How does a protein grip a surface that would rather stay in water? Our target, a bacterial helix-turn-helix type 11 domain-containing protein, presents charged side chains mingled with nonpolar ones and stretches of exposed backbone. A binder has to cover the greasy parts while compensating the polar groups for the water they lose.

Here is the target: MTRRSQRAFFRKIYLAWLIDNGRHNLRTLQEKTGMPRRTLQDSLKDLEDIGIRCIFEQSNGERNNCGLYRVMDWGPIRRSWVRSNLLLLKEELEQ

And here is the starting nanobody: QVQLVESGGGLVQAGGSLKVSCAASGRDIGEYRMAWFRQAPGKEREFVSGITTVGKTYYADSVKGRFTISRDNTKNTVSLQMDSLKPEDTAVYYCAALVAIFGSIRDPDNLDYWGQGTQVTVSS

Predicted structure:
Amino acid sequence: MTRRSQRAFFRKIYLAWLIDNGRHNLRTLQEKTGMPRRTLQDSLKDLEDIGIRCIFEQSNGERNNCGLYRVMDWGPIRRSWVRSNLLLLKEELEQ
Amino acid sequence: QVQLVESGGGLVQAGGSLKVSCAASGRDIGEYRMAWFRQAPGKEREFVSGITTVGKTYYADSVKGRFTISRDNTKNTVSLQMDSLKPEDTAVYYCAALVAIFGSIRDPDNLDYWGQGTQVTVSS
């Protein structure tokens, strides 16, 4: 695995971790990640490439269409490994 | 959300030392990547030093070996120890914070919060 491919994989893992461990909509994820809106939306869709199912749960009947992202299934990714290796992920992702 | 206030600037002779500090309020400074930038008259703001949430440090080539960045989580401060100061180090020094995990700390356009700056003047 190339360093570029590893960072792309770690980015997806960290994105899923943020969602699973917080209350996030698109705006708060943009704030946490620094990703442009389009790029973030693509990255959320691309989580399925590594087997992670993530949905946006809307608040019903509201004028503002409020909602939050949720990770429904981590697929082949072991959640405990992610938790134990958060420092490794940050070290690789922070430049 | 977080407010940054620099202190410790002043007038110092060439070859001397000075420590500038940045106090954060409102949030835990350990949650941010932190950087020092400086701006001399007529020049653009330039990166000086940075420290990541995991403690990795970065320095501009012009200050490497002379400046040391550190963070004190108990005082919620980040500091820049400046040794062997030169007249060309004269500038307003700014503390800055980056919330986002992606993006380079060296690019001033990526920084989310800025202090008001502290003047450092190095006389020849």

Numbering runs sequentially along each chain, without an antibody scheme. The structures are all computed, so every effect on binding is a prediction.

At the start, the binder's Arg33 in CDR1 and Thr52 and Thr53 in CDR2 gather around target Glu94. In CDR3, Ile101 and Phe102 lie against the target and hydrogen-bond, backbone to backbone, with its Lys32 and Thr33. Each mutant is built from the best design so far, which we call the reference.

## Mutant 1

With Thr53→Tyr and Tyr58→Arg, the complex is likely looser than with the reference. Binder Thr53 hydrogen-bonds to target Glu94 through both side chain and backbone, while Tyr58 only grazes the target. The mutant has no reliable pose. A ring may not fit where the short threonine does, though either change could be responsible.

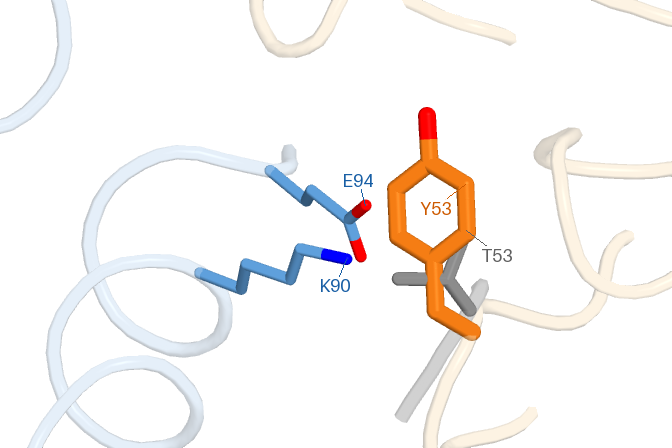
Thr53→Tyr laid onto the earlier pose near target Lys90 and Glu94, with the old side chain gray, the new one orange and target residues blue. The close-ups each come from a single predicted structure, whose polar contacts are dashed; the text goes by what most predictions agree on, which may be fewer bonds.

## Mutant 2

The Tyr32→Phe, Val99→Leu variant is predicted to bind more strongly than the reference. Binder position 32, in CDR1, makes no lasting contact either way, and position 99, in CDR3, only brushes target Lys32 before and after. The contacts don't explain the gain. We carry both changes forward.

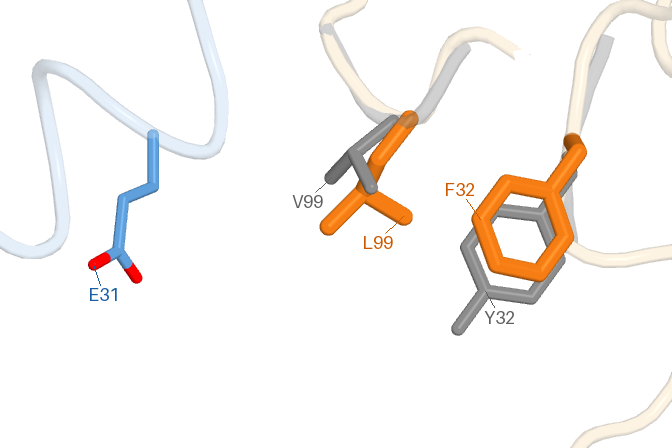
Val99→Leu and Tyr32→Phe, with target Glu31.

## Mutant 3

For Ala100→Gly with Ile101→Leu, predicted affinity falls sharply. In the reference, binder Ala100 rests on target Thr33, and Ile101 sits among target Tyr14, Thr33, Lys90 and Glu94. Now the model cannot place the binder with confidence. Glycine may loosen the loop, or leucine may branch in the wrong place.

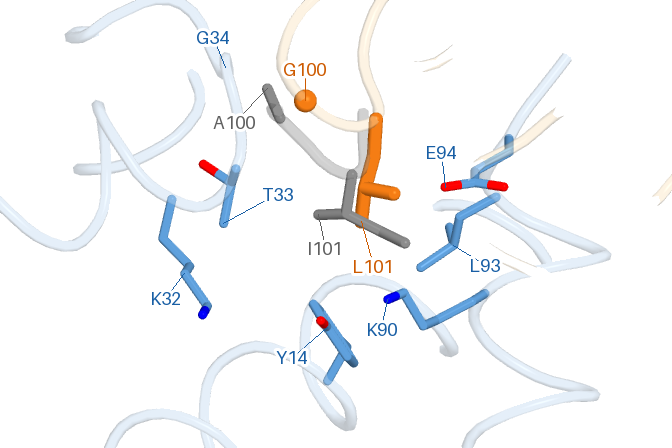
Ile101→Leu and Ala100→Gly, with target residues including Tyr14, Thr33 and Glu94.

## Mutant 4

The binder bearing Val54→Leu and Phe102→Tyr is expected to fall far short of the reference. Its Val54 normally lies against target Leu87, Lys90 and Glu91, and its Phe102 against target Arg11, Thr33, Met35 and Leu93. No dependable pose survives. Both changes add bulk where packing already exists, so crowding is plausible at either.

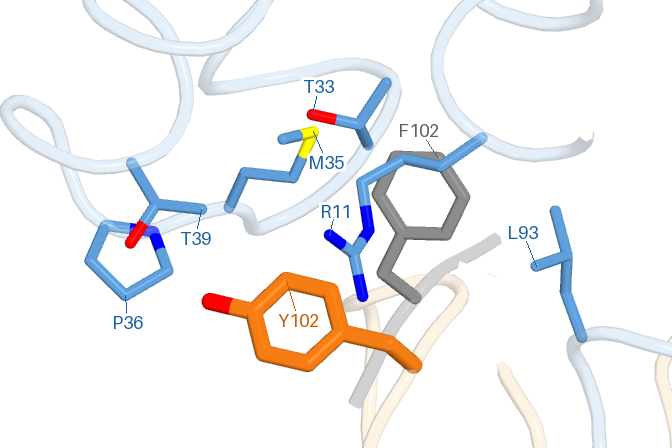
Phe102→Tyr, with target residues including Arg11, Met35 and Leu93.

## Mutant 5

Honestly, the Thr53→Val, Tyr58→Phe mutant looks like a big step backward in predicted binding. Both changes keep roughly the same shape and remove a hydroxyl. In this reference, binder Thr53 hydrogen-bonds to target Glu94, and Tyr58 to that residue's backbone. The pose becomes uncertain, suggesting that at least one hydroxyl matters.

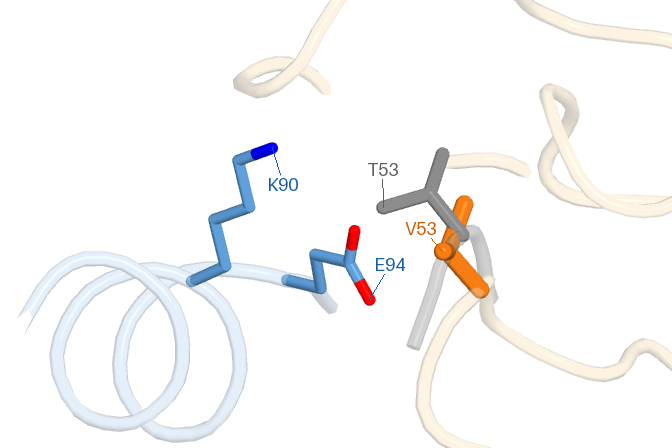
Thr53→Val, with target Lys90 and Glu94.

## Mutant 6

Built with Lys56→Leu and Gly103→Arg, this variant is predicted to be neither stronger nor weaker. Binder Leu56 now leans on target Glu91, and Arg103 reaches target Gly34 and hydrogen-bonds to its backbone. But binder Val54 loses target Glu91, and Ile101 loses target Lys90. Gains and losses may cancel, and we keep the reference.

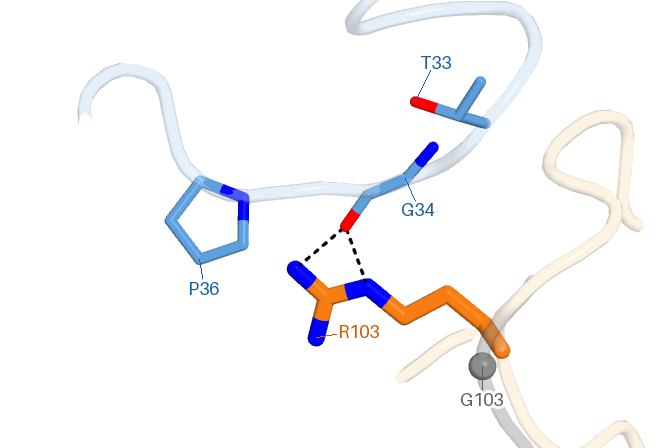
Gly103→Arg, with target Thr33, Gly34 and Pro36.

## Mutant 7

With Tyr58→Leu and Ala100→Arg, the complex is likely much looser. Leucine cannot make the hydrogen bond from binder Tyr58 to the backbone of target Glu94, and arginine puts a long, charged chain where a methyl group meets target Thr33. Either could explain why no convincing pose emerges.

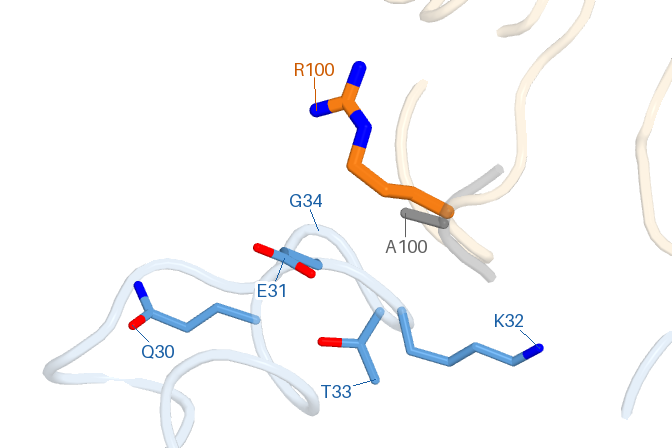
Ala100→Arg, with target residues Gln30 through Gly34.

## Mutant 8

The Ile101→Met, Ile105→Ser variant is a weaker binder than the reference, by prediction. Binder Ile101 occupies the space by target Tyr14, and Ile105 lies against target Gln95, joined to it by a backbone hydrogen bond. The new pose is unreliable. Flexible methionine and small, polar serine may hold these segments less firmly, but we cannot separate their effects.

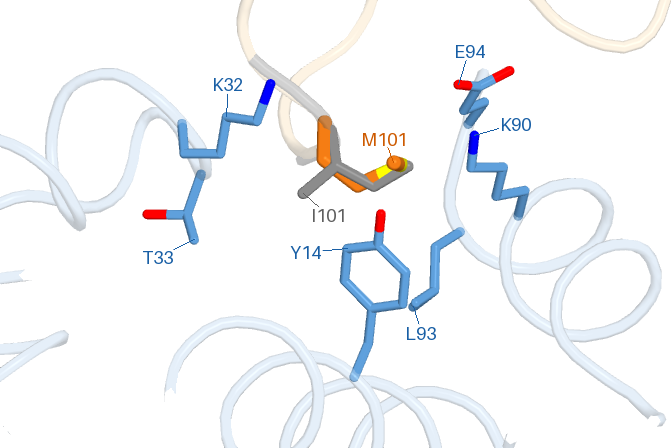
Ile101→Met, with target residues including Tyr14, Lys32 and Leu93.

## Mutant 9

For Gly103→Gln alone, predicted affinity rises. The binder's glycine barely reaches target Gln95, whereas glutamine settles against target Gly34. A glycine in the target leaves its backbone exposed, and a longer side chain can plausibly cover it. Arginine reaches the same spot without a net gain, but comes with a second change. Gln103 joins the reference.

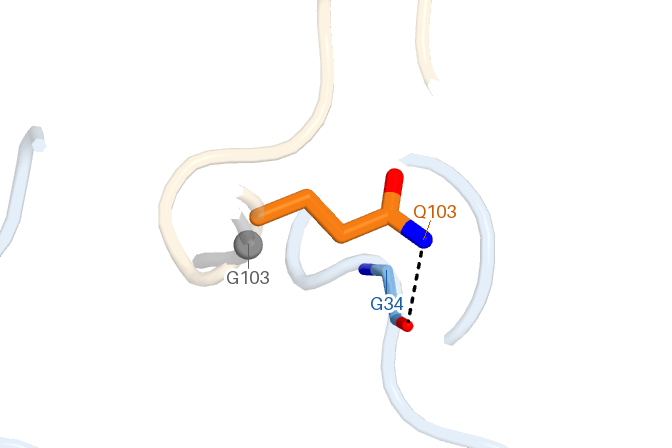
Gly103→Gln, with target Gly34.

## Mutant 10

The binder bearing Tyr58→Arg and Phe102→Tyr underperforms the reference in predicted binding. Its Arg58 keeps the hydrogen bond to the backbone of target Glu94 but loses the packing on Gln95. Its Tyr102 gains a hydrogen bond to the backbone of target Arg11 but gives up Tyr14. So tyrosine can be accommodated at 102, yet an added hydrogen bond need not repay lost packing.

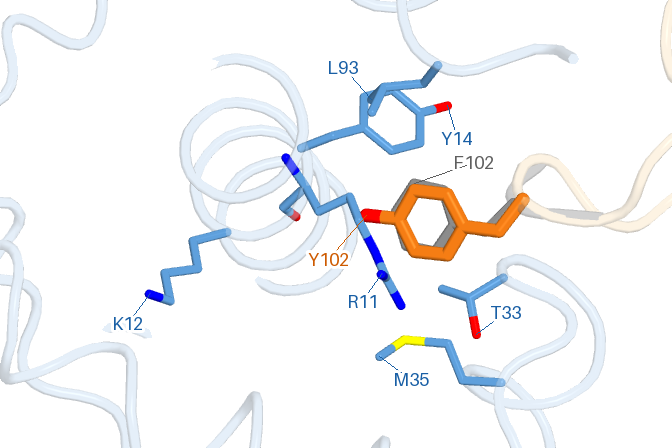
Phe102→Tyr, with target residues including Arg11, Tyr14 and Met35.

## Mutant 11

Honestly, the Ala100→Val mutant looks like a major setback in the prediction. Binder Ala100 only skims the target from Glu31 to Gly34, yet valine leaves no trustworthy pose. This single change suggests that light contact does not mean spare room. Branching here may disturb the neighboring backbone hydrogen bonds.

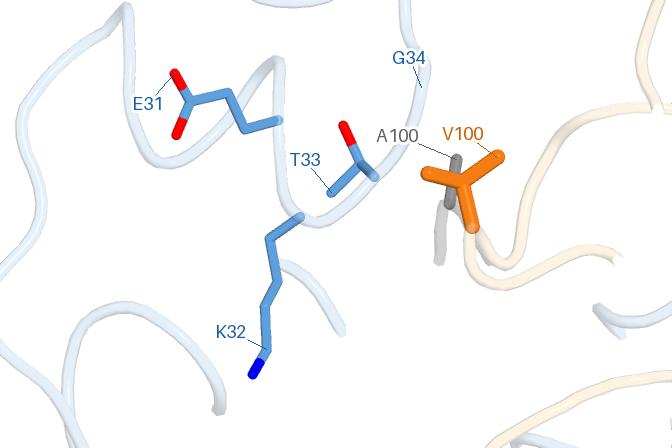
Ala100→Val, with target residues Glu31 through Gly34.

## Mutant 12

Built with Ser104→Pro and Leu111→Tyr, this variant is the stronger binder in the model. Binder position 104 still only grazes target Gln95, and 111 has no persistent contact. Meanwhile, binder Arg33 shifts its hydrogen bond from the backbone of target Gln95 to that of Glu94, and Tyr58 loses its own bond there. The contacts offer no clear explanation, though proline may stiffen CDR3. Both changes stay.

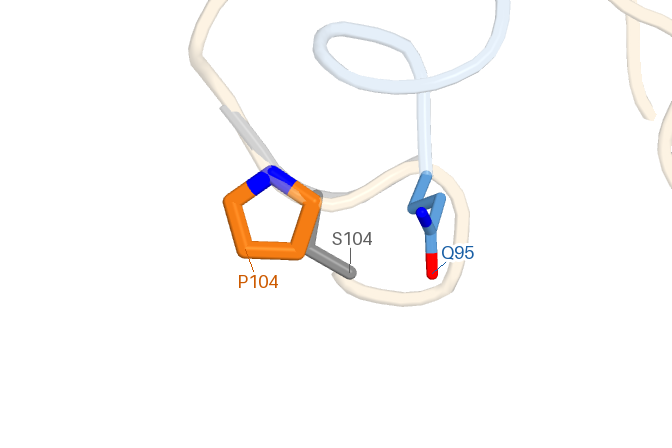
Ser104→Pro, with target Gln95.

## Mutant 13

With Arg33→Lys and Ile101→Val, the complex is likely looser. Binder Arg33 lies against target Glu94 and bonds to its backbone, whereas the shorter lysine hardly reaches it here. Binder Val101 keeps target Tyr14, Glu94 and the backbone bond to Lys32, but loses Leu93. A new hydrogen bond from binder Thr53 to target Lys90 apparently does not compensate.

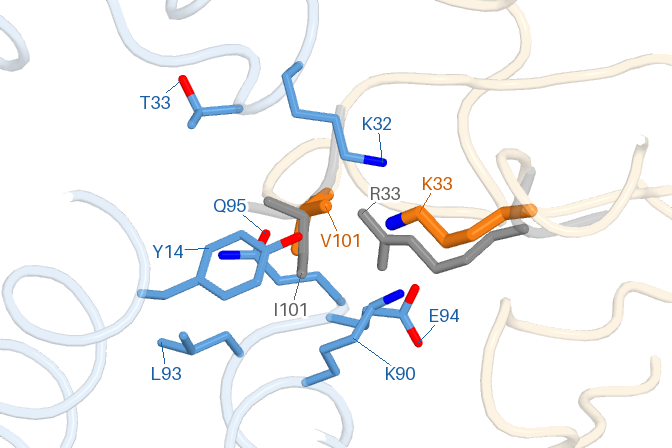
Ile101→Val and Arg33→Lys, with target residues including Tyr14, Leu93 and Glu94.

## Mutant 14

The Ala100→Val variant, now on the reference containing Pro104 and Tyr111, is predicted to be a far weaker binder. Again the alanine's light touch on target Glu31 through Gly34 gives way to an unresolved pose. The difficulty seems to lie with position 100 itself.

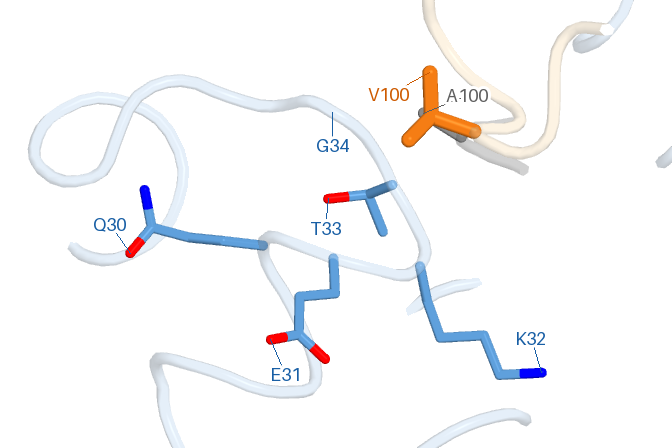
Ala100→Val, with target residues Gln30 through Gly34.

## Mutant 15

For Arg33→Lys alone, predicted affinity drops. The lysine again loses the hydrogen bond and packing at target Glu94. Binder Tyr58 also slips off target Gln95, and Ile101 off Leu93, so that last loss does not require valine. In this setting, keeping the positive charge seems insufficient without arginine's reach.

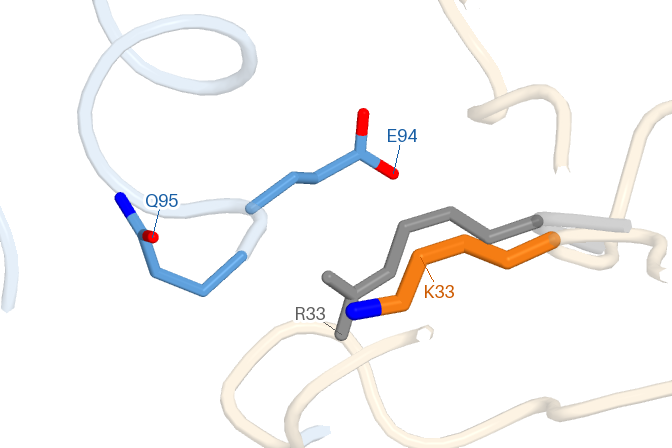
Arg33→Lys, with target Glu94 and Gln95.

## Mutant 16

The binder bearing Arg33→Lys, Thr57→Ala, Ile101→Val and Gln103→Lys is predicted to outperform the reference. This time its Lys33 does lie against target Glu94 and bond to the backbone, and its Val101 packs against target Tyr14, Lys32 and Leu93. Binder Lys103 still covers target Gly34, while Ala57, like the threonine, makes no steady contact. Hydrogen bonds also appear from the backbone of binder Glu31 to target Lys32, and from binder Thr53 to target Lys90.

Since Lys33 and Val101 fare worse as a pair, Ala57, Lys103 or both presumably alter how they sit. All four changes go forward.

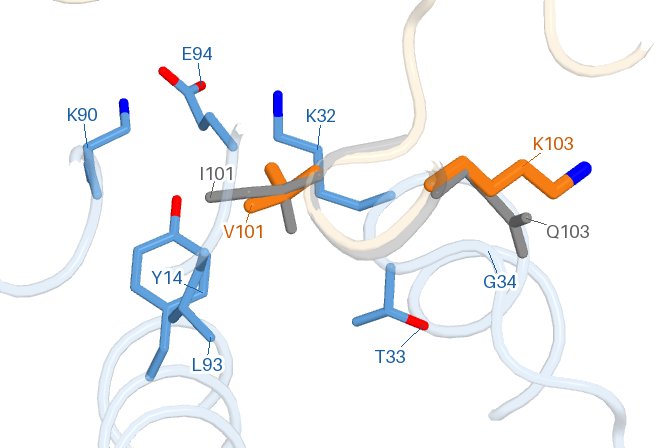
Ile101→Val and Gln103→Lys, with target residues including Tyr14, Lys32, Gly34 and Leu93.

## Mutant 17

Honestly, the Pro104→Asn mutant looks like a step backward for predicted binding. Either binder residue merely brushes target Gln95, and the differences appear elsewhere. Binder Val54 gains target Glu91, but Lys33 loses its bond to target Glu94, Tyr58 loses Gln95 and Val101 loses Leu93. That fits a proline acting through loop shape, and we keep it.

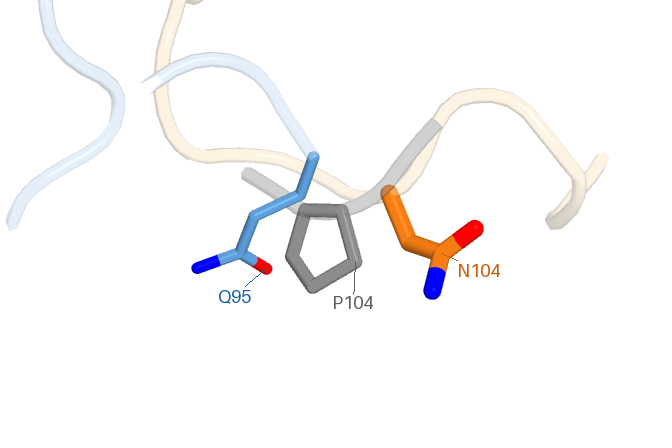
Pro104→Asn, with target Gln95.

## What this target asks for

The best design overall is mutant 16, with a confidently modeled interface and far better predicted binding than the start. It carries Tyr32→Phe, Arg33→Lys, Thr57→Ala, Val99→Leu, Ile101→Val, Gly103→Gln→Lys, Ser104→Pro and Leu111→Tyr.

Its sequence is: QVQLVESGGGLVQAGGSLKVSCAASGRDIGEFKMAWFRQAPGKEREFVSGITTVGKAYYADSVKGRFTISRDNTKNTVSLQMDSLKPEDTAVYYCAALLAVFKPIRDPDNYDYWGQGTQVTVSS

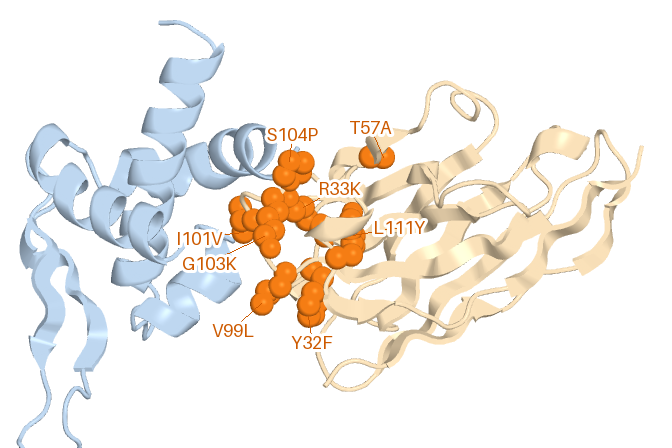
The final complex, with the target pale blue, the binder pale orange and side chains that differ from the start as orange spheres.

The predictions favor a binder that surrounds target Glu94 with hydrogen-bonding partners: threonines at 52 and 53 and a basic residue at 33. Arginine is the safer choice at 33, since lysine succeeds only alongside other changes. Nearby, they favor keeping Val54 against target Leu87 and Lys90, and Tyr58 and Ile105 against target Gln95.

In CDR3, they favor isoleucine or, in the right company, valine at 101, and phenylalanine at 102. These cover target Tyr14, Met35 and Leu93 while their backbone pairs with target Lys32 and Thr33. Position 103 suits a long polar side chain over target Gly34, and 104 suits proline.

What the predictions discourage most clearly is enlarging Ala100. They also argue against removing both hydroxyls at 53 and 58, and against trading established packing for an extra hydrogen bond.